Q: The target is a bacterial group 1 truncated hemoglobin, and the binder is a 66-residue minibinder.

Target: MAMAQTLYDRLGGLNAITAVVGDFRDRVARDDRINLKFARTDLARLTKMLIDQVCEATGGPCHYNGRSMKEAHAGMKVTKGEFNALVEDLVATLKQFKVPSAEQEELLAILGPLRSEIVEVDSNEVGTALPDLFQPAPALA

Starting binder: QSFSAAFFIILFIILLMFPDYFIKNPEALEYFLRVFREYADEEGDEDSRELYEEAEKQAEKFRKLQ

Here is the predicted structure of the unmutated complex.
Amino acid sequence: MAMAQTLYDRLGGLNAITAVVGDFRDRVARDDRINLKFARTDLARLTKMLIDQVCEATGGPCHYNGRSMKEAHAGMKVTKGEFNALVEDLVATLKQFKVPSAEQEELLAILGPLRSEIVEVDSNEVGTALPDLFQPAPALA
Amino acid sequence: QSFSAAFFIILFIILLMFPDYFIKNPEALEYFLRVFREYADEEGDEDSRELYEEAEKQAEKFRKLQ
């Protein structure tokens, strides 16, 4: 018989996953530098999608009926300034949960090359609008 | 909630948030997974290793699209 306790349970279950993802979501939502980029993507639905995927992947009771990852789109016209704001919000979440600076620095090293690939506009401008043609990732069924 | 769980949860959601980047950039995906692995090995506990293994399963989905 398999162990009764899943990784999900050992991480602290839905409450722990929701606390981390929710703290990040709340920071993004109140950050006027970037929150317009989520105007057509319901931030609550994106958050639920992330929580459900972590929950399912760790053996929790959630079900992600996800569309192909290929169907997720990045065409938001994110500026360099907006990406930096997103990274600042991620780091603030790490600090909230007392992640040491060495791990924070390693996250920044991961995100540095990603910035050059995600940023579509080489500008320090923030608070720019979504393009009219942007299509958000499909919601879970 | 320990800092290790929060750090690994955040690493995992980065993988989920930027699928197109990792699909288009195989070298970036493998670098990300190595970082994830190194921190899981440093922690040395079953939970960290299992979360890394779930990240590898997600990464395999991306590799099939590369």

Where do they meet?

A: At a mostly helical site. Binder helix 1 lies along nonpolar target residues such as Val20, Leu90 and Leu94, helix 3 sits by the target's Glu103, Glu106 and Ile110, and helix 4 reaches its Leu7 and Arg10. All structures and binding changes here are computational predictions, not observations. Each design is compared with its parent, the best design so far.

Q: What does Y39V do in helix 3?

A: Predicted binding is essentially unchanged, so Tyr39 stays. Valine still meets target Glu103 but no longer Glu106, which also loses its hydrogen bond with binder Tyr31. Those contacts seem dispensable here.

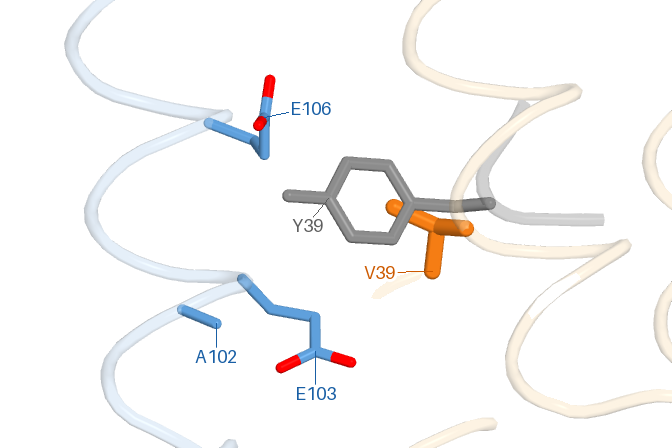
Y39V by target Glu103 and Glu106, with the old side chain gray, the new one orange and target residues blue. Only one of the repeated predictions is pictured each time, with dashes for its possible hydrogen bonds; the text counts only contacts that most of the models share.

Q: How about F7M, I9R, D20S and E50H together?

A: Predicted affinity decreases, and none is kept. The model cannot place this binder reliably. In the parent, Phe7 meets target Val99 and Glu103, Ile9 meets Ile17 and Val20, Asp20 grazes Lys70, and Glu50 pairs with Arg10. Putting arginine among nonpolar residues could be costly, but no mutation is isolated.

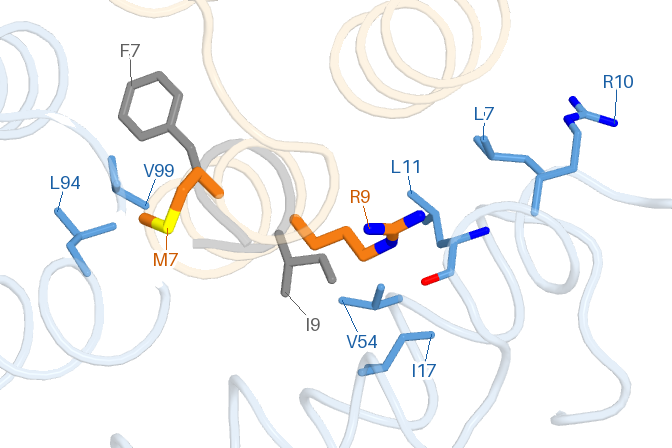
I9R and F7M overlaid on the parent's pose, near target Ile17, Leu94 and Val99.

Q: And I14T, in helix 1?

A: It is expected to enhance affinity and is carried forward. Isoleucine rests against target Leu90, Leu107 and Leu111, whereas the smaller, more polar threonine only brushes the last two. The contacts do not explain the gain.

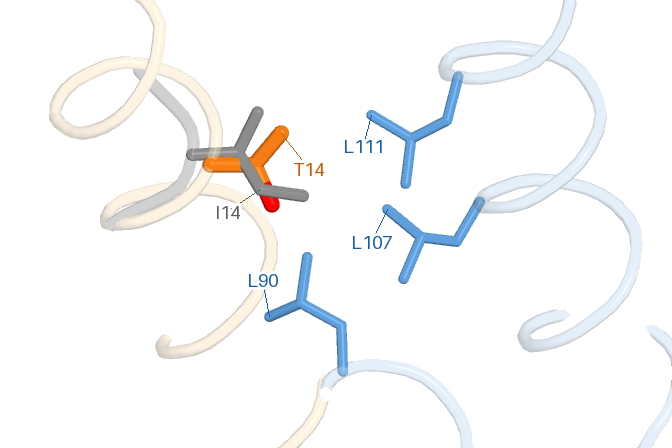
I14T among target Leu90, Leu107 and Leu111.

Q: What about I13L, next door?

A: Predicted affinity is lower, so Ile13 remains. Isoleucine touches target Val21 and Leu50, but leucine keeps only Leu50. The two are the same size, so where the side chain branches probably matters.

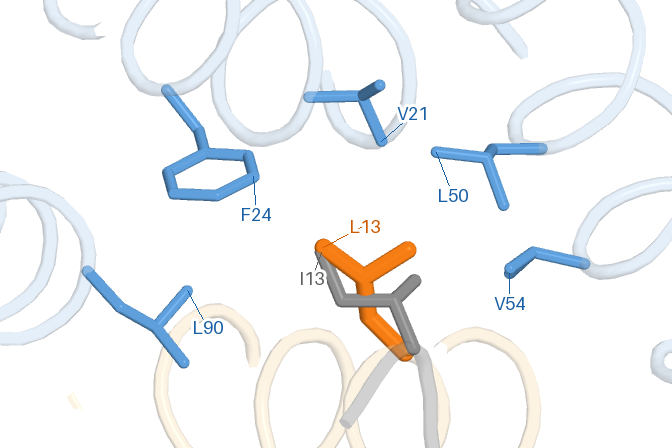
I13L near target Val21 and Leu50.

Q: What happens with A5M?

A: Predicted affinity holds about level, and the parent keeps Ala5. Methionine turns a glancing contact between helix 1 and target Leu11 into a fuller one, with no evident benefit.

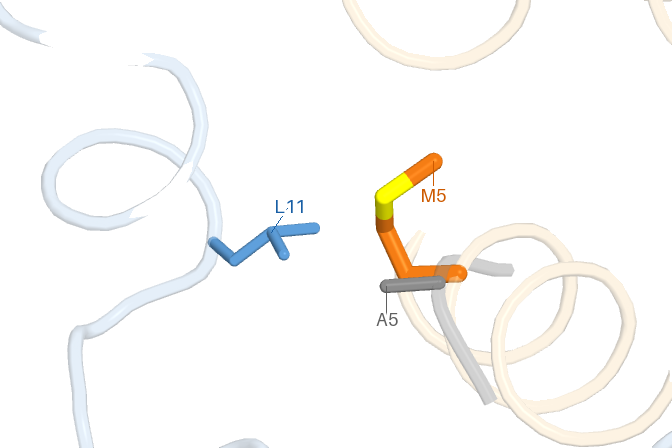
A5M beside target Leu11.

Q: And F18D, in the loop after helix 1?

A: Predicted binding is greatly reduced, and Phe18 stays. Its ring nestles against target Leu86, Leu114 and Ile118, while the aspartate design has no reliable placement. A charge is probably a poor substitute in such oily surroundings.

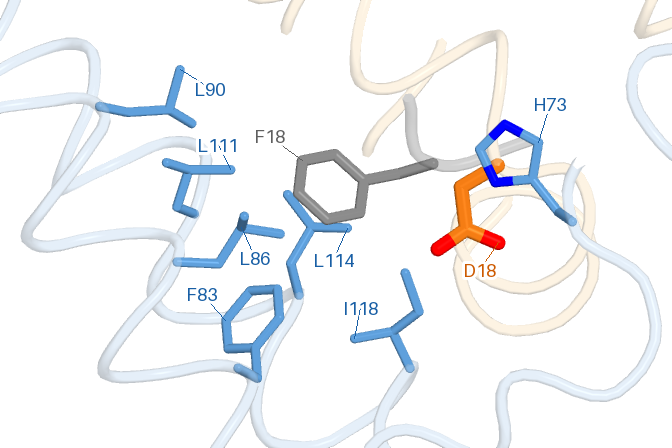
F18D overlaid on the parent's pose, near target Leu86, Leu114 and Ile118.

Q: How does E54A fare in helix 4?

A: It performs much like the parent in silico and is not adopted. Both side chains touch target Ala57, suggesting that this contact does not need the carboxylate.

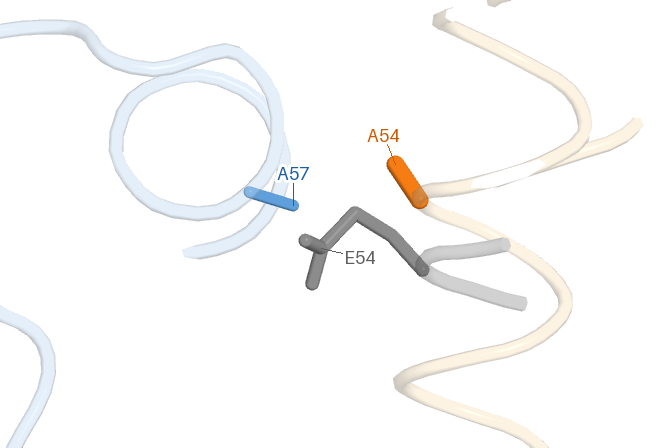
E54A beside target Ala57.

Q: What does Y21M do in helix 2?

A: Predicted affinity increases, making this the parent. Methionine gives up tyrosine's contact with target Pro113 and its hydrogen bond to the Leu114 backbone, but still meets Leu114, Glu117 and Ile118 and adds Leu111. Binder Ile10, Thr14 and Met17 gain contacts too, while Phe18 loses target Leu114. A flexible side chain may let the surfaces settle together.

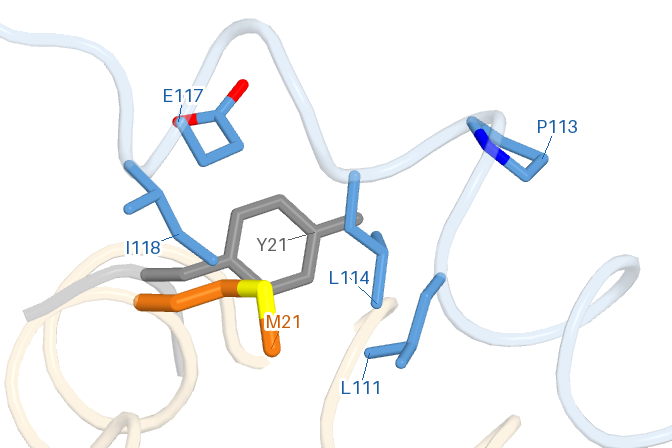
Y21M with target Leu111, Leu114, Glu117 and Ile118.

Q: And L16A, back in helix 1?

A: It underperforms in silico, so Leu16 is retained. Leucine lies against target Leu50 and Gln53, which alanine hardly reaches. A new contact between binder Phe22 and target Leu114 apparently cannot offset the lost packing.

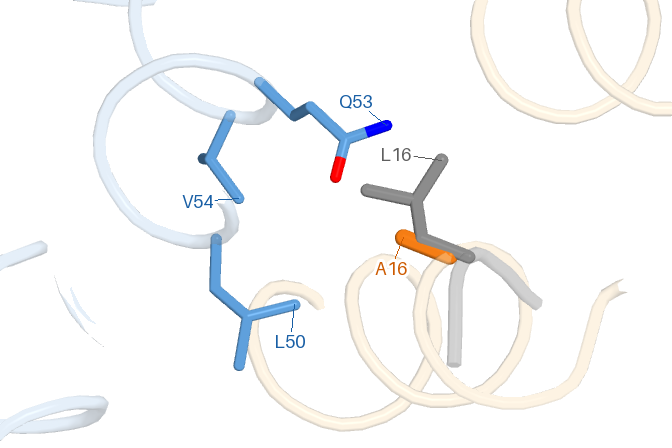
L16A near target Leu50 and Gln53.

Q: What about E43Y, in helix 3?

A: Predicted binding is improved, and Tyr43 joins the parent. Glutamate has no stable partner, whereas tyrosine donates a hydrogen bond to target Glu103. That bond may help, as may removing a negative charge near an acidic patch.

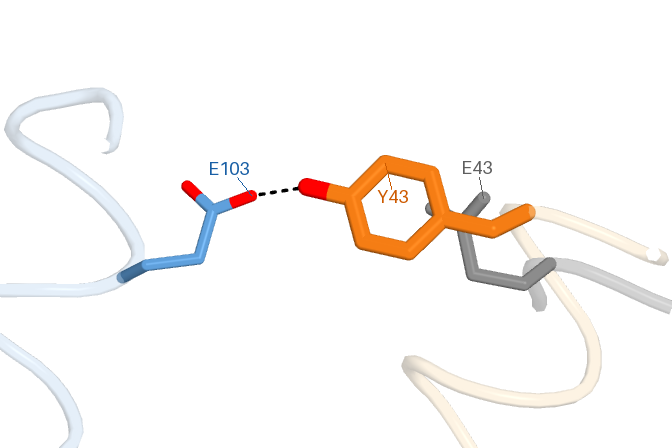
E43Y beside target Glu103.

Q: And Y43K at the same position?

A: This is expected to reduce affinity, so tyrosine stays. Lysine loses the bond to target Glu103 and finds no lasting contact. Binder Tyr39 bonds to Glu103 instead but leaves target Glu106. An opposite charge alone appears insufficient here.

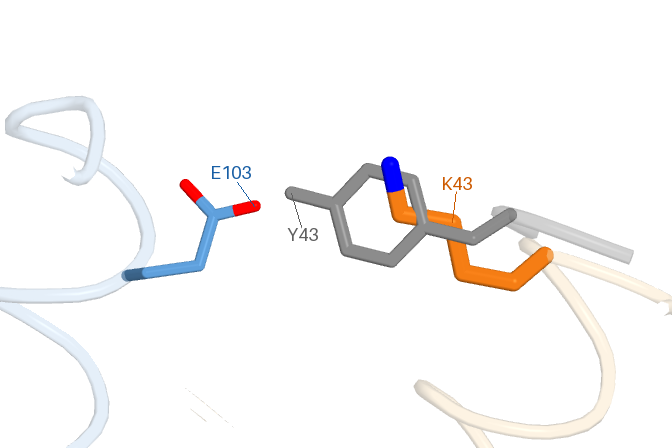
Y43K beside target Glu103.

Q: What does F32W do in that helix?

A: Predicted affinity decreases sharply, and Phe32 remains. Tryptophan keeps target Ile110 and adds Leu111, while binder Leu16 gains target Met69. These added contacts do not explain the drop, though the larger ring may be hard to accommodate.

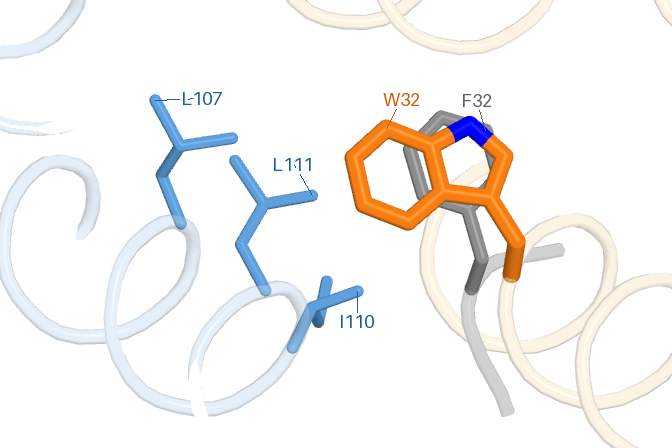
F32W near target Ile110 and Leu111.

Q: How do F3W and V35R fare together?

A: The pair outperforms the parent in silico, and both are kept. In helix 1, Trp3 retains target Val99 and Pro100 and also reaches Glu103. In helix 3, Arg35 preserves the contact with target Ile110 and adds a salt bridge to Glu106, a natural fit for a long chain with a charged tip. Binder Tyr31 and Tyr39 also gain hydrogen bonds. Either mutation, or both, could be responsible.

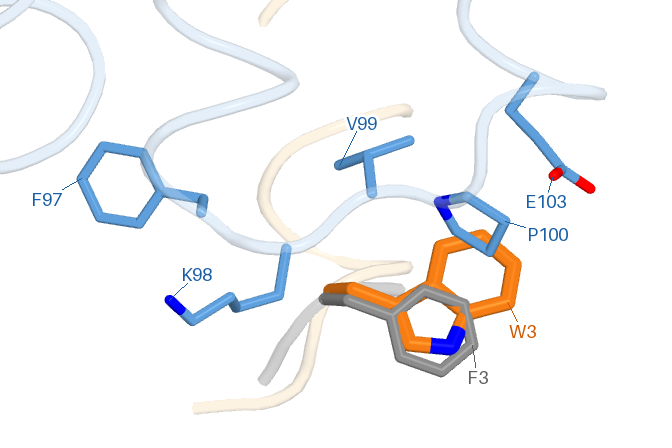
F3W with target Val99, Pro100 and Glu103.

Q: What about A5K with D47E?

A: Predicted affinity is far lower, and both are dropped. Lys5 still meets target Leu11 and adds a hydrogen bond to the Arg10 backbone. In helix 4, Glu47 reproduces aspartate's contact with target Leu7 and salt bridge to Arg10. Binder Tyr31 loses a hydrogen bond to the target's Ile110 backbone as Tyr43 regains its bond to Glu103. Nothing here clearly accounts for so large a loss.

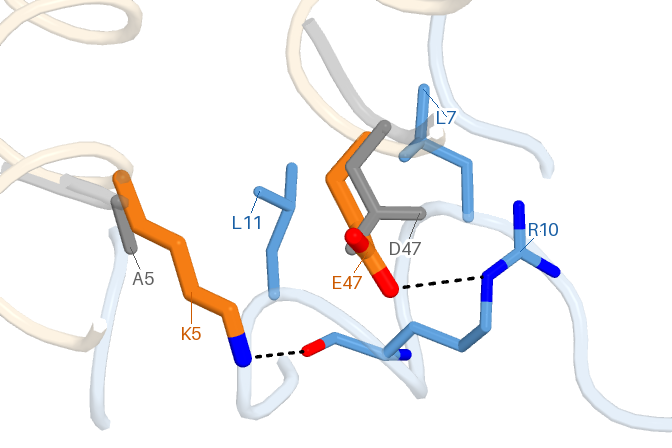
D47E and A5K near target Leu7, Arg10 and Leu11.

Q: And M17L, at the end of helix 1?

A: Predicted binding is about the same, so the parent stands. Both nonpolar side chains meet target Phe24, Leu50 and Leu90. A salt bridge appears between binder Lys24 and target Glu120, without apparent advantage.

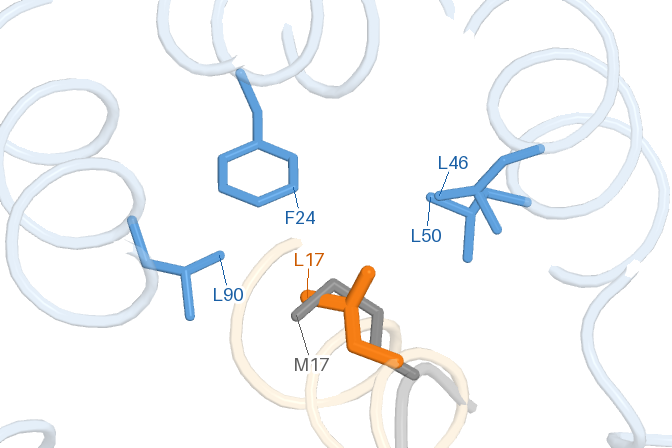
M17L among target Phe24, Leu50 and Leu90.

Q: What happens with F32I?

A: Predicted affinity hardly moves, and Phe32 stays. Isoleucine holds target Ile110 and adds Leu114, while binder Met17 trades target Leu90 for Leu86. Position 32 seems to tolerate a smaller hydrophobic residue much better than tryptophan.

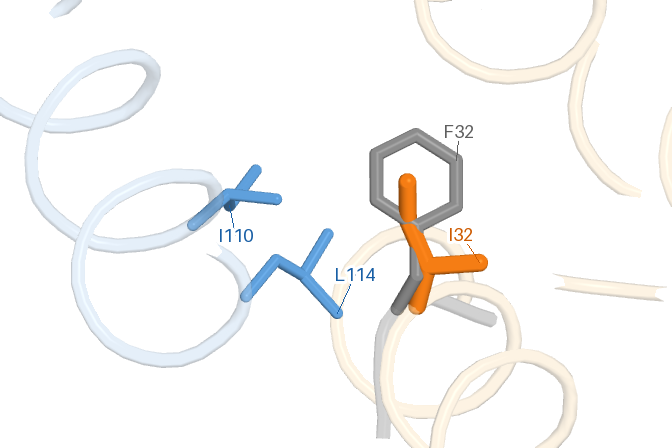
F32I beside target Ile110 and Leu114.

Q: How about F7R with I23M?

A: The design underperforms badly in silico and is set aside. Phe7 lies against target Leu94, Val99 and Glu103, which arginine merely skims. In helix 2, Ile23 grazes target His73, and methionine has no consistent partner. Losing the ring's packing is a plausible cause, although the mutations are not separated.

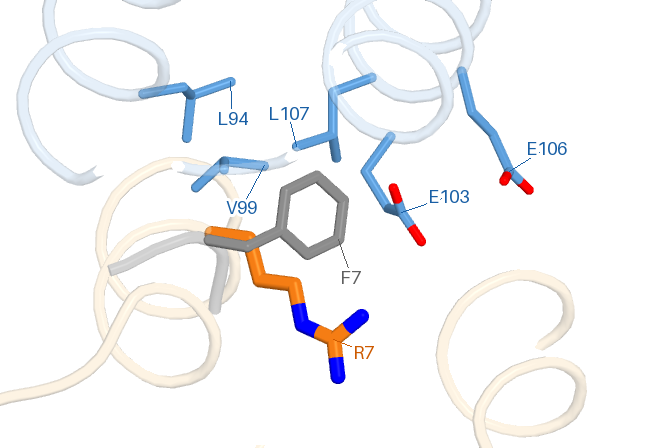
F7R near target Leu94, Val99 and Glu103.

Q: What do Q1S, M17L, L51M and F62Y do together?

A: Predicted affinity is higher, and all four are carried forward. At the binder's tip, Ser1 gives up target Ala16 and lightly touches Arg10, Leu11 and Gly12. Leu17 keeps the same target partners, and Met51 still meets target Leu7. In helix 4, Tyr62 contacts target Leu140 where phenylalanine meets Met69. M17L alone is neutral, which points to the other mutations or to the combination.

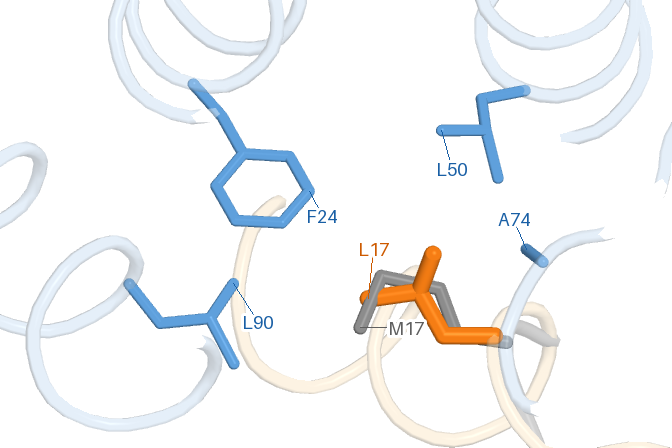
M17L with target Phe24, Leu50, Ala74 and Leu90.

Q: And I10F with R35T?

A: They are expected to reduce affinity greatly, so neither is kept. Phe10 meets target Val20, Leu90, Thr93 and Leu94, as isoleucine does, while Thr35 retains target Ile110 but loses the Glu106 salt bridge. The binder shifts, and its Trp3, Ala5 and Ala6 lose contacts. Crowding at position 10, the missing charge pair, or both may be to blame.

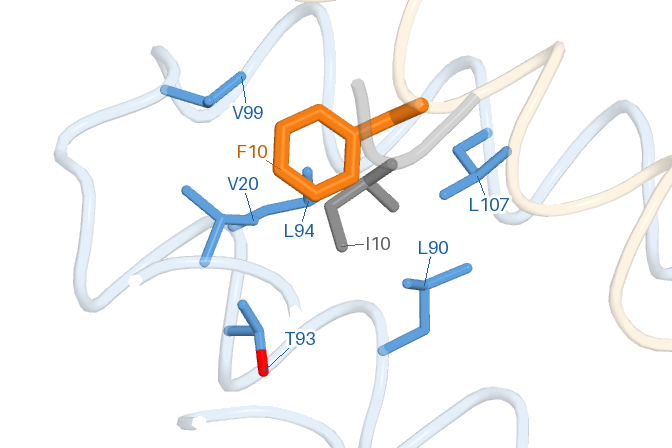
I10F among target Val20, Leu90, Thr93 and Leu94.

Q: Which design is best overall?

A: The one carrying Q1S, F3W, I14T, M17L, Y21M, V35R, E43Y, L51M and F62Y. Its predicted binding is far better than the starting design's, and its interface is modelled with confidence.

Final binder: SSWSAAFFIILFITLLLFPDMFIKNPEALEYFLRRFREYADEYGDEDSREMYEEAEKQAEKYRKLQ

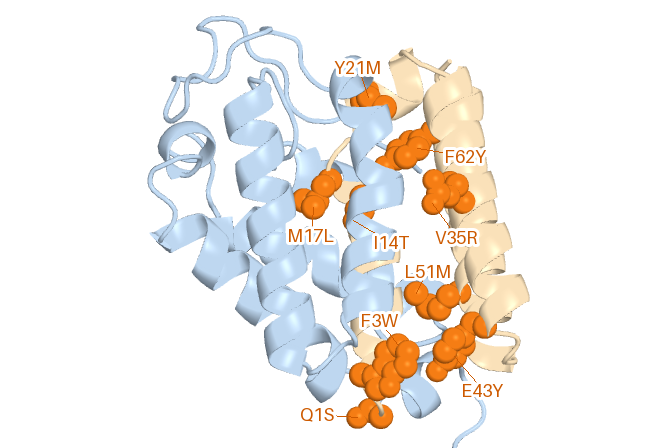
The final complex, with the target pale blue, the binder pale orange and side chains that differ from the start as orange spheres.

Q: What does this target want from a binder?

A: The predictions favor a closely fitted, largely nonpolar face built from binder Phe7, Ile9, Ile10, Ile13, Leu16 and Phe18, with leucine or methionine at 17. Fit seems to count for more than bulk: threonine is preferred to isoleucine at 14, methionine to tyrosine at 21, and phenylalanine or isoleucine to tryptophan at 32.

Around that face, they favor polar partners for the target's charges. Binder Arg35, introduced along with Trp3, pairs with target Glu106, while binder Asp47 and Glu50 pair with target Arg10. Tyrosine is preferred at 43, although its hydrogen bond to target Glu103 does not persist in the final model.

The predictions argue against aspartate at 18, alanine at 16, leucine at 13, lysine at 43 and tryptophan at 32. Arginine at 7 or 9, phenylalanine at 10, threonine at 35 and the Lys5 and Glu47 pair also look unfavorable, though that evidence comes only from combined mutations.